A binder at this site on DNA polymerase III subunit delta, from Betaproteobacteria, faced a mixed surface: it had to cover exposed leucines and prolines while accommodating the charged and amide side chains around them.

Target sequence: MQVRAGELDAQLKKSLLPAYAIHGDEPLLAMEAADAVRGAARRGGFTEREVLEPGRGFDWSEFTHATGSLSLFAAKKIVELRLPTGKPGPQGSAAIAAYCERPSEEQLLLVTLPRLDRTGQGSAWFNALARLGAVVDVWPLDRSRLPAWLGERLARQKQRAPREVLEFLTERVEGNLLAAHQELQKLALLAPEGELALDTVQDAVASVARYDP

Starting binder, a helical minibinder of 93 residues: DEDEEEDRRLQRQFEKYMEYERENFQILEEEYKKLKKSEGGSDDPDSPDFKEFRKKVLEFFREFKGSEKGEIALRYLRRQRERARRLREEEEE

Predicted complex (target, then binder):
Amino acid sequence: MQVRAGELDAQLKKSLLPAYAIHGDEPLLAMEAADAVRGAARRGGFTEREVLEPGRGFDWSEFTHATGSLSLFAAKKIVELRLPTGKPGPQGSAAIAAYCERPSEEQLLLVTLPRLDRTGQGSAWFNALARLGAVVDVWPLDRSRLPAWLGERLARQKQRAPREVLEFLTERVEGNLLAAHQELQKLALLAPEGELALDTVQDAVASVARYDP
Amino acid sequence: DEDEEEDRRLQRQFEKYMEYERENFQILEEEYKKLKKSEGGSDDPDSPDFKEFRKKVLEFFREFKGSEKGEIALRYLRRQRERARRLREEEEE
């Protein structure tokens, strides 16, 4: 199934799927999504974790072993597969697709990868992941969507911002989500809950003059 | 292959850096809670203790951004943004 990054927490509260593919090029959102899946999996009894980072010379029998073996105490485990290029190669494509045909209930497969092109998104192994579990798209936000994103993030920390505050923050971070994340953290610690006044926000974020060239 | 190895290296460093940031943020949250409790549940921004806390918070975020670790995080973000741009251009062809 397809899951938007903003919908992932709700999906995880509803059910834990056998596989998740964190798909895209926004590093903050990708890390948050992977953390959310890992947290839900641990609460679901997946207390062991094995991380695979295929690179030059990676033997895909390691993936088959990781997804086929149980711990001595039959603990459920997260198999985390990191694909930095999104291209597992012929052996990797076959191994992922084969696992998706016969998944283990004792394992959760977490795949992290960059945004694939059209050919990659049409691949058998990627579609097999989407059918077995969820693809979570973690793509860069358009600047036009940043005010709404900031408003939603402020709501998580029990704060509300009028339009003028959202516009101020949007201009200040210039579409950089890491910068936006850090401004939100300052506001969580330095500003009161409830409605934020512009002067309160300006005072809380005053020390970021180093971002201004 | 060299770009792939660089991306893996930068990704791991980015993740370590964000975990460090998260751990320190949690420490600051706990300090805030202790400060609020010691002032009878008040978070008066004009009190000397809250002014000192504010200064500590702002110093942490200044150090994070201006540090070697922060520069690594920014480099990784730039590389991912460039990759997304190249992919979009290839799809338009």

A script chose the edits, making each mutant from the best design so far. All structures and changes in binding were computed, not measured.

## Mutant 1: V57I, L58E

Binder Val57 lay against target Leu189 and Leu190, and binder Leu58 against Leu190. The predicted binding call for V57I with L58E was a loss, and both were dropped. Ile57 kept both contacts, but Glu58 found no steady partner. Putting a charge beside a target leucine was the likely cost.

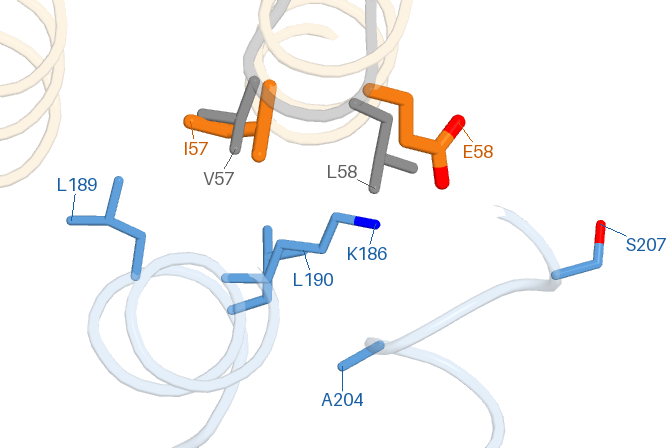
V57I and L58E near target Leu189 and Leu190, with old side chains gray, new ones orange and target residues blue. The close-ups each come from a single predicted structure, whose polar contacts are dashed; the description keeps to bonds found in a majority of the models.

## Mutant 2: L58I, L74Q

Binder Leu58 touched target Leu190, while binder Leu74 grazed target Asn176. The L58I/L74Q mutant seemed, by prediction, to bind more strongly than the best design so far, and replaced it. Ile58 met target Ser207, Gln74 met target Tyr211, and binder Lys65 reached target Val208 and Ala209. Engaging the target's C-terminal stretch may have helped.

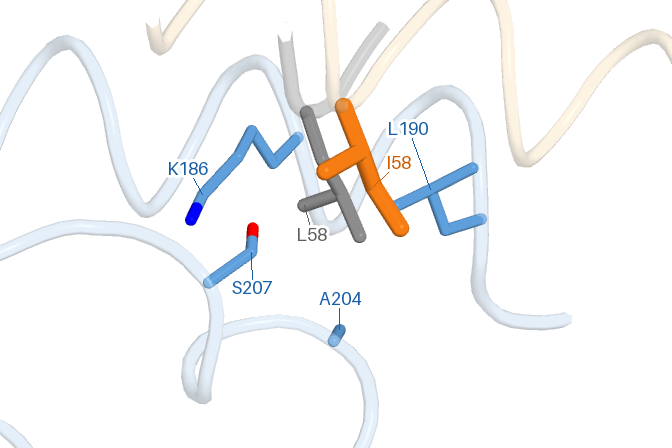
L58I with target Leu190, Ala204 and Ser207.

## Mutant 3: V57W, Q74W

Binder Val57 rested on target Leu189 and Leu190, and binder Gln74 on target Tyr211. The modelled grip of the V57W/Q74W mutant loosened greatly, and it was discarded. The binder could not be placed reliably, so no contacts explained the result; one or both tryptophans may have been too bulky.

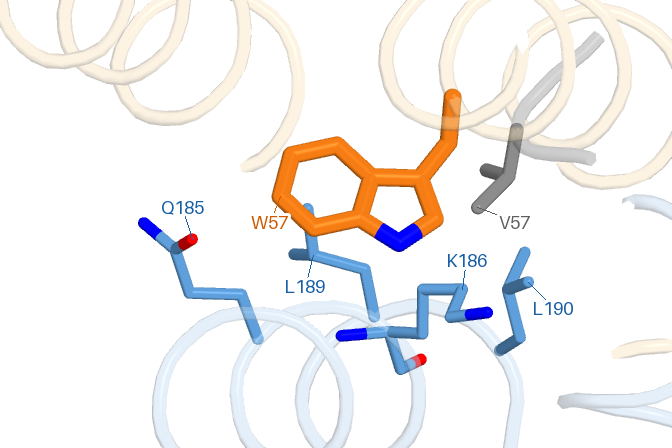
V57W with target Lys186, Leu189 and Leu190.

## Mutant 4: E15Q, L28Y

Binder Glu15 touched target Met31 and formed a salt bridge with Arg82; binder Leu28 touched target Leu189. E15Q with L28Y was predicted to render the binder far less sticky, and neither was kept. Gln15 only brushed Arg82, Tyr28 stayed on Leu189, and binder Lys65 left target Val208 and Ala209. Lost contact at position 15 or extra bulk at 28 could have been responsible.

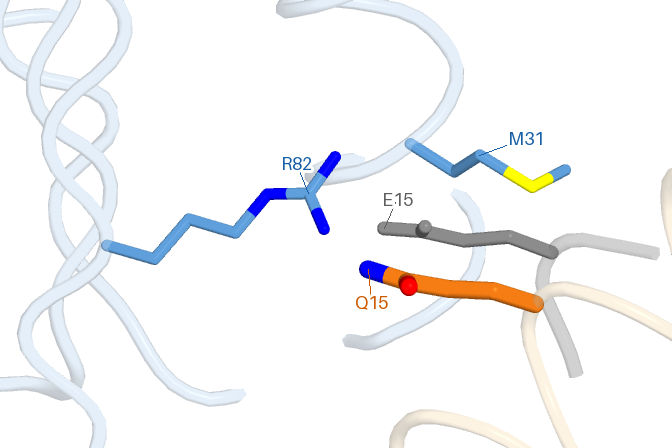
E15Q with target Met31 and Arg82.

## Mutant 5: R8N, Y76V

Binder Arg8 hydrogen-bonded to the target's Pro54 backbone and touched Pro84; binder Tyr76 covered target Pro27. With R8N and Y76V in place, predicted engagement was far worse than for the best design so far, which was retained. Asn8 kept only Pro84, and Val76 hardly reached Pro27. Aromatic rings sit well against proline, so losing that ring was a plausible cause.

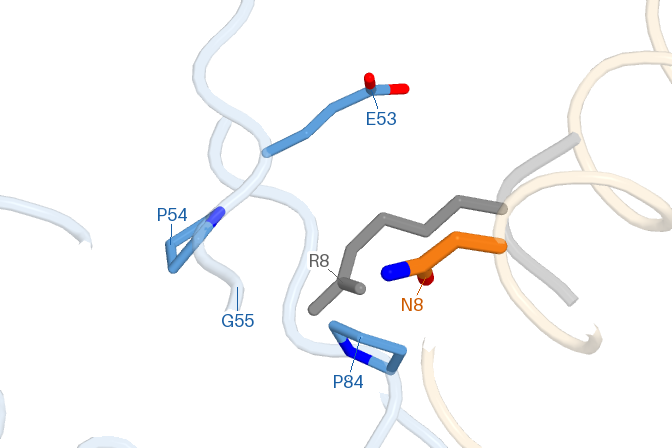
R8N with target Glu53, Pro54 and Pro84.

## Mutant 6: R12Y, F61N

Binder Arg12 paired with target Glu53, and binder Phe61 lay across target Gln182, Gln185 and Lys186. With R12Y and F61N introduced, computed affinity fell, and both were dropped. The binder sat differently, with Tyr12 lacking a steady partner and Asn61 hydrogen-bonding to Lys186. That bond probably could not replace a salt bridge and a broad aromatic contact.

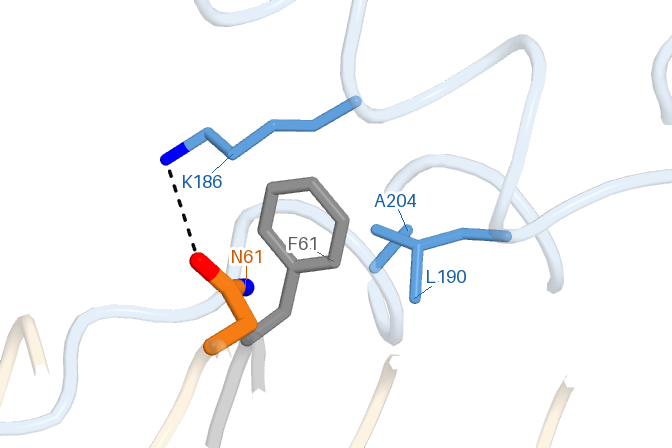
F61N with target Lys186, Leu190 and Ala204, the old binder overlaid on the new pose.

## Mutant 7: F14Y, E91M

Binder Phe14 contacted target Pro27 and Met31, while binder Glu91 skimmed the target loop from Arg115 to Arg118. The predicted binding call for F14Y with E91M was a gain, and both were carried forward. Tyr14 stayed on Pro27 and hydrogen-bonded to the target's Leu28 backbone, Met91 made only faint contact, and binder Lys65 paired with target Glu183. The added hydroxyl may have helped, though it was not tested alone.

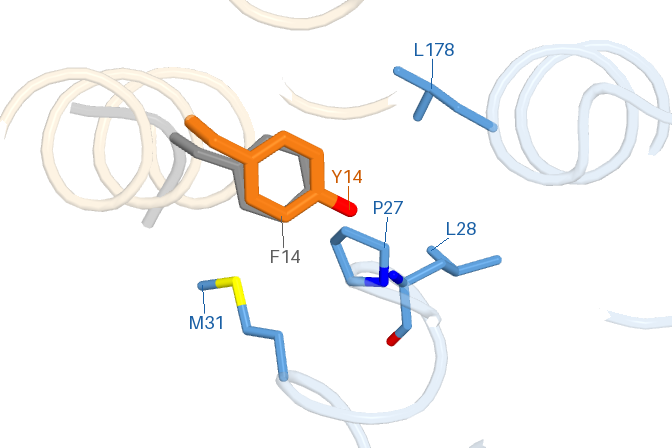
F14Y with target Pro27, Leu28 and Met31.

## Mutant 8: L77V, A84H

Binder Leu77 touched target Pro27 and Leu178; binder Ala84 touched target Asp25 and Pro140. The L77V/A84H mutant appeared, as modelled, to bind more strongly, and became the best design so far. Val77 kept only Leu178. His84 retained alanine's partners and added target Trp139 and Arg115, hydrogen-bonding to the latter. Its ring probably filled unused space, though the smaller valine may also have contributed.

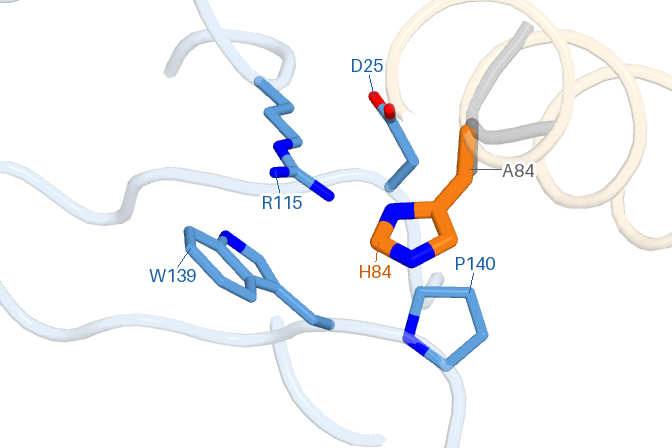
A84H with target Asp25, Arg115, Trp139 and Pro140.

## Mutant 9: R62H, M91D

Binder Arg62 grazed target Val208 and Ala209; binder Met91 lay against target Arg118, hydrogen-bonding to it through its own backbone. The predicted grip of the R62H/M91D mutant neither tightened nor loosened, and it was not kept. His62 remained marginal, while Asp91 added a salt bridge to target Arg115 and a bond to Arg118's backbone. The cost of stripping water from a carboxylate may have offset these.

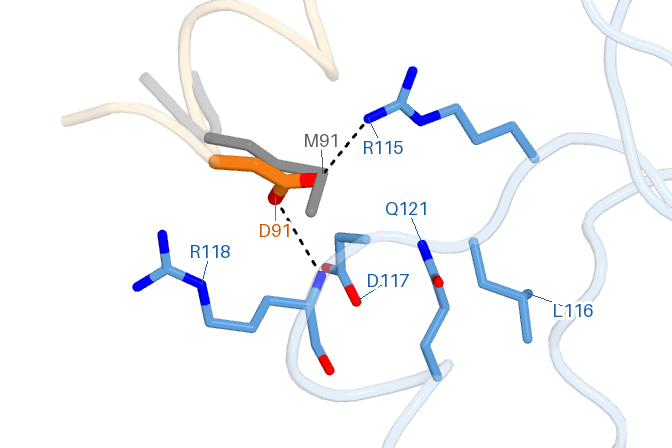
M91D with target Arg115, Asp117 and Arg118.

## Mutant 10: R8M, R62H

Binder Arg8 hydrogen-bonded to the target backbone at Glu53 and Pro54 and touched Pro84; binder Arg62 skimmed target Val208 and Ala209. R8M with R62H left the binder no more or less sticky in the prediction, and neither was adopted. Met8 kept Pro84 and His62 settled on Val208, suggesting that arginine's hydrogen bonds were dispensable when a long side chain remained.

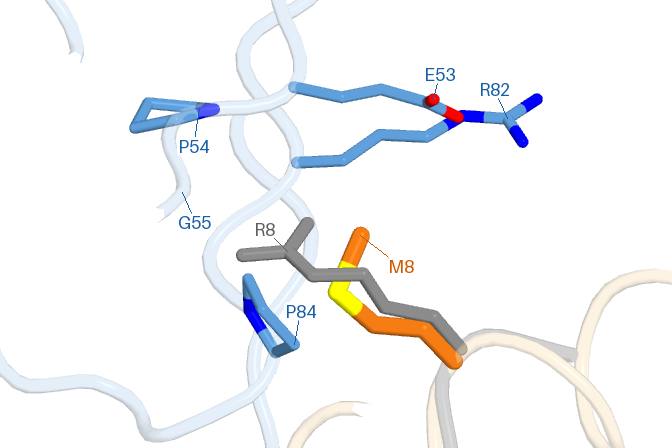
R8M with target Glu53, Pro54 and Pro84.

## Mutant 11: E15W, I58T

Binder Glu15 engaged target Met31 and Arg82, and binder Ile58 touched target Ser207. With E15W and I58T in place, modelled engagement about matched the best design so far, which stood. Trp15 lay against both Met31 and Arg82, while Thr58 just brushed target Leu190. The broad indole ring may have compensated for the lost salt bridge.

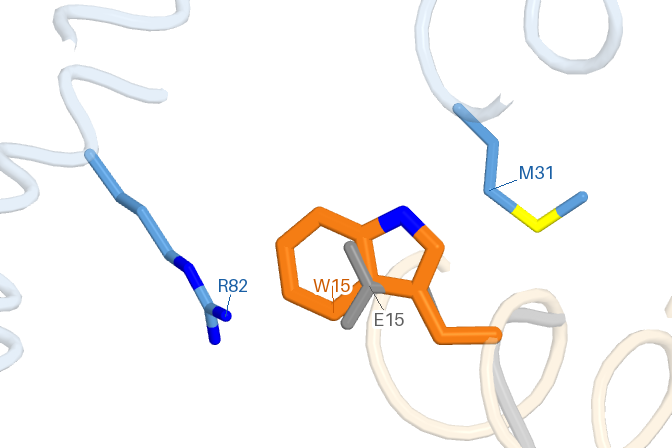
E15W with target Met31 and Arg82.

## Mutant 12: R62S, V77M

Binder Arg62 lightly touched target Val208 and Ala209, and binder Val77 rested on target Leu178. With R62S and V77M introduced, predicted affinity fell, and both were discarded. Ser62 had no steady partner. Met77 added target Pro27, but binder Gln74 lost Leu178 and binder Ile58 lost target Ser207. The longer methionine perhaps crowded its neighbour Gln74.

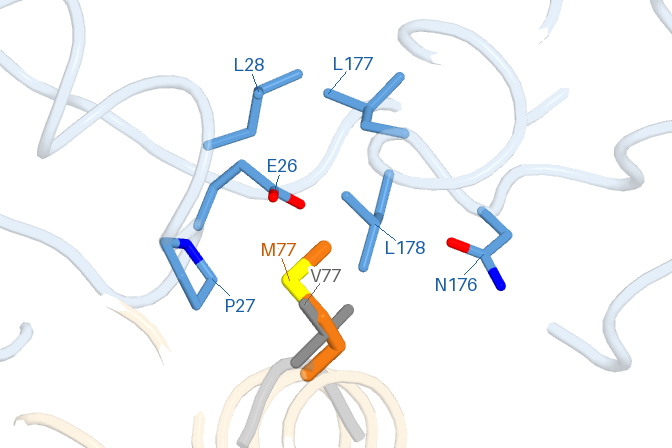
V77M with target Pro27, Asn176 and Leu178.

## Mutant 13: K65E, M91D

Binder Lys65 touched target Gln182 and paired with Glu183, close to the like-charged Lys186; binder Met91 contacted target Arg118. The computed binding call for K65E with M91D was essentially no change, and neither was kept. Glu65 paired with Lys186 but sat near Glu183, apparently exchanging one mix of attraction and repulsion for another. Asp91 again bridged to target Arg115.

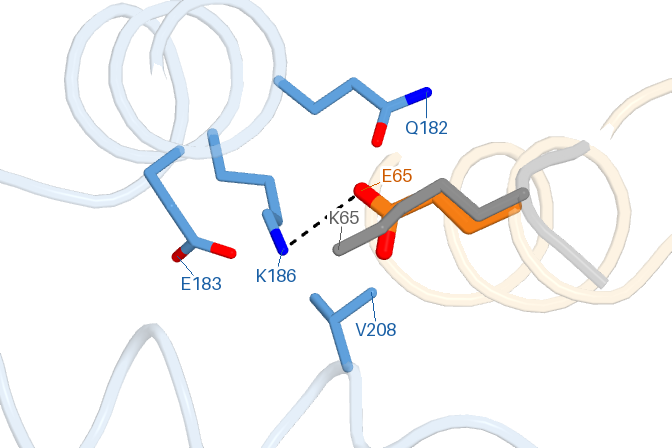
K65E with target Gln182, Glu183 and Lys186.

## Mutant 14: R81Y, R88D

Binder Arg81 hydrogen-bonded to the target's Gly175 backbone, and binder Arg88 paired with target Asp142. The R81Y/R88D mutant was expected to bind about as strongly as the best design so far, and was set aside. Tyr81 lay on target Pro140 and Asp88 paired with target Arg115, so new contacts probably balanced those lost.

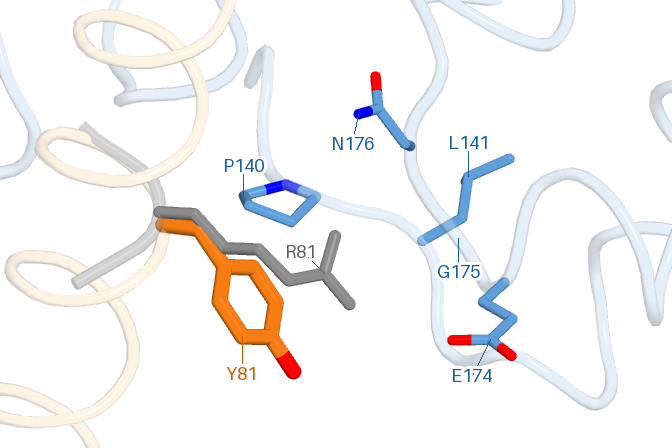
R81Y with target Pro140 and Gly175.

## Mutant 15: E19F, Q74I

Binder Glu19 grazed target Met31; binder Gln74 hydrogen-bonded to target Asn176 and touched Leu178. The modelled grip of the E19F/Q74I mutant loosened, and it was dropped. Phe19 gained no real contact, while Ile74 lost the hydrogen bond and scarcely reached Leu178. Removing the amide was a likely cost, although binder Glu15 also slipped off Met31.

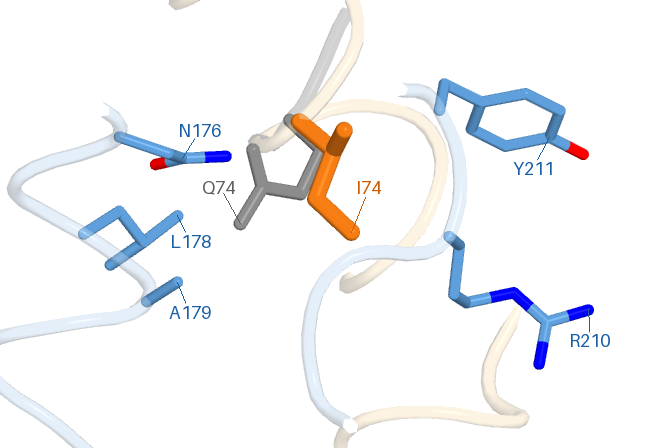
Q74I with target Asn176, Leu178 and Tyr211.

## The final design and the target's preferences

The best design overall was mutant 8, carrying F14Y, L58I, L74Q, L77V, A84H and E91M. Its predicted binding was far better than the starting binder's, and its interface was modelled with confidence.

Final sequence: DEDEEEDRRLQRQYEKYMEYERENFQILEEEYKKLKKSEGGSDDPDSPDFKEFRKKVIEFFREFKGSEKGEIAQRYVRRQRERHRRLREEMEE

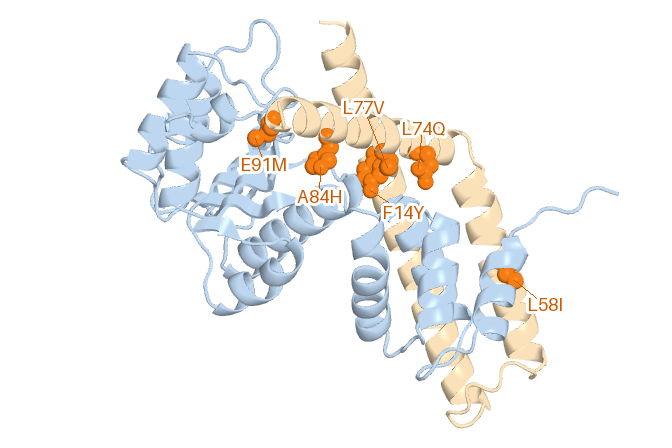
The whole final complex, with the target pale blue, the binder pale orange and side chains changed from the start as orange spheres.

Because edits came in pairs, preferences at single positions remained inferences. The predictions favored nonpolar cover for two target patches: binder Tyr14, Met18, Tyr76 and a compact Val77 over Pro27, Met31 and Leu178, and binder Phe25, Leu28, Phe53 and Val57 over Leu189 and Leu190, with the aromatic Phe61 alongside. They also favored binder side chains that combined close contact with a hydrogen bond, namely Tyr14, Gln74 and His84.

Binder positions 8 and 15 tolerated large uncharged replacements that preserved contact, and 65 and 88 tolerated charge reversal where another partner was available. The predictions argued against pairs of edits that shrank the binder's rings at 61 or 76, put tryptophan at 57 and 74, placed an acid at 58, lengthened Val77 or removed the amide at 74.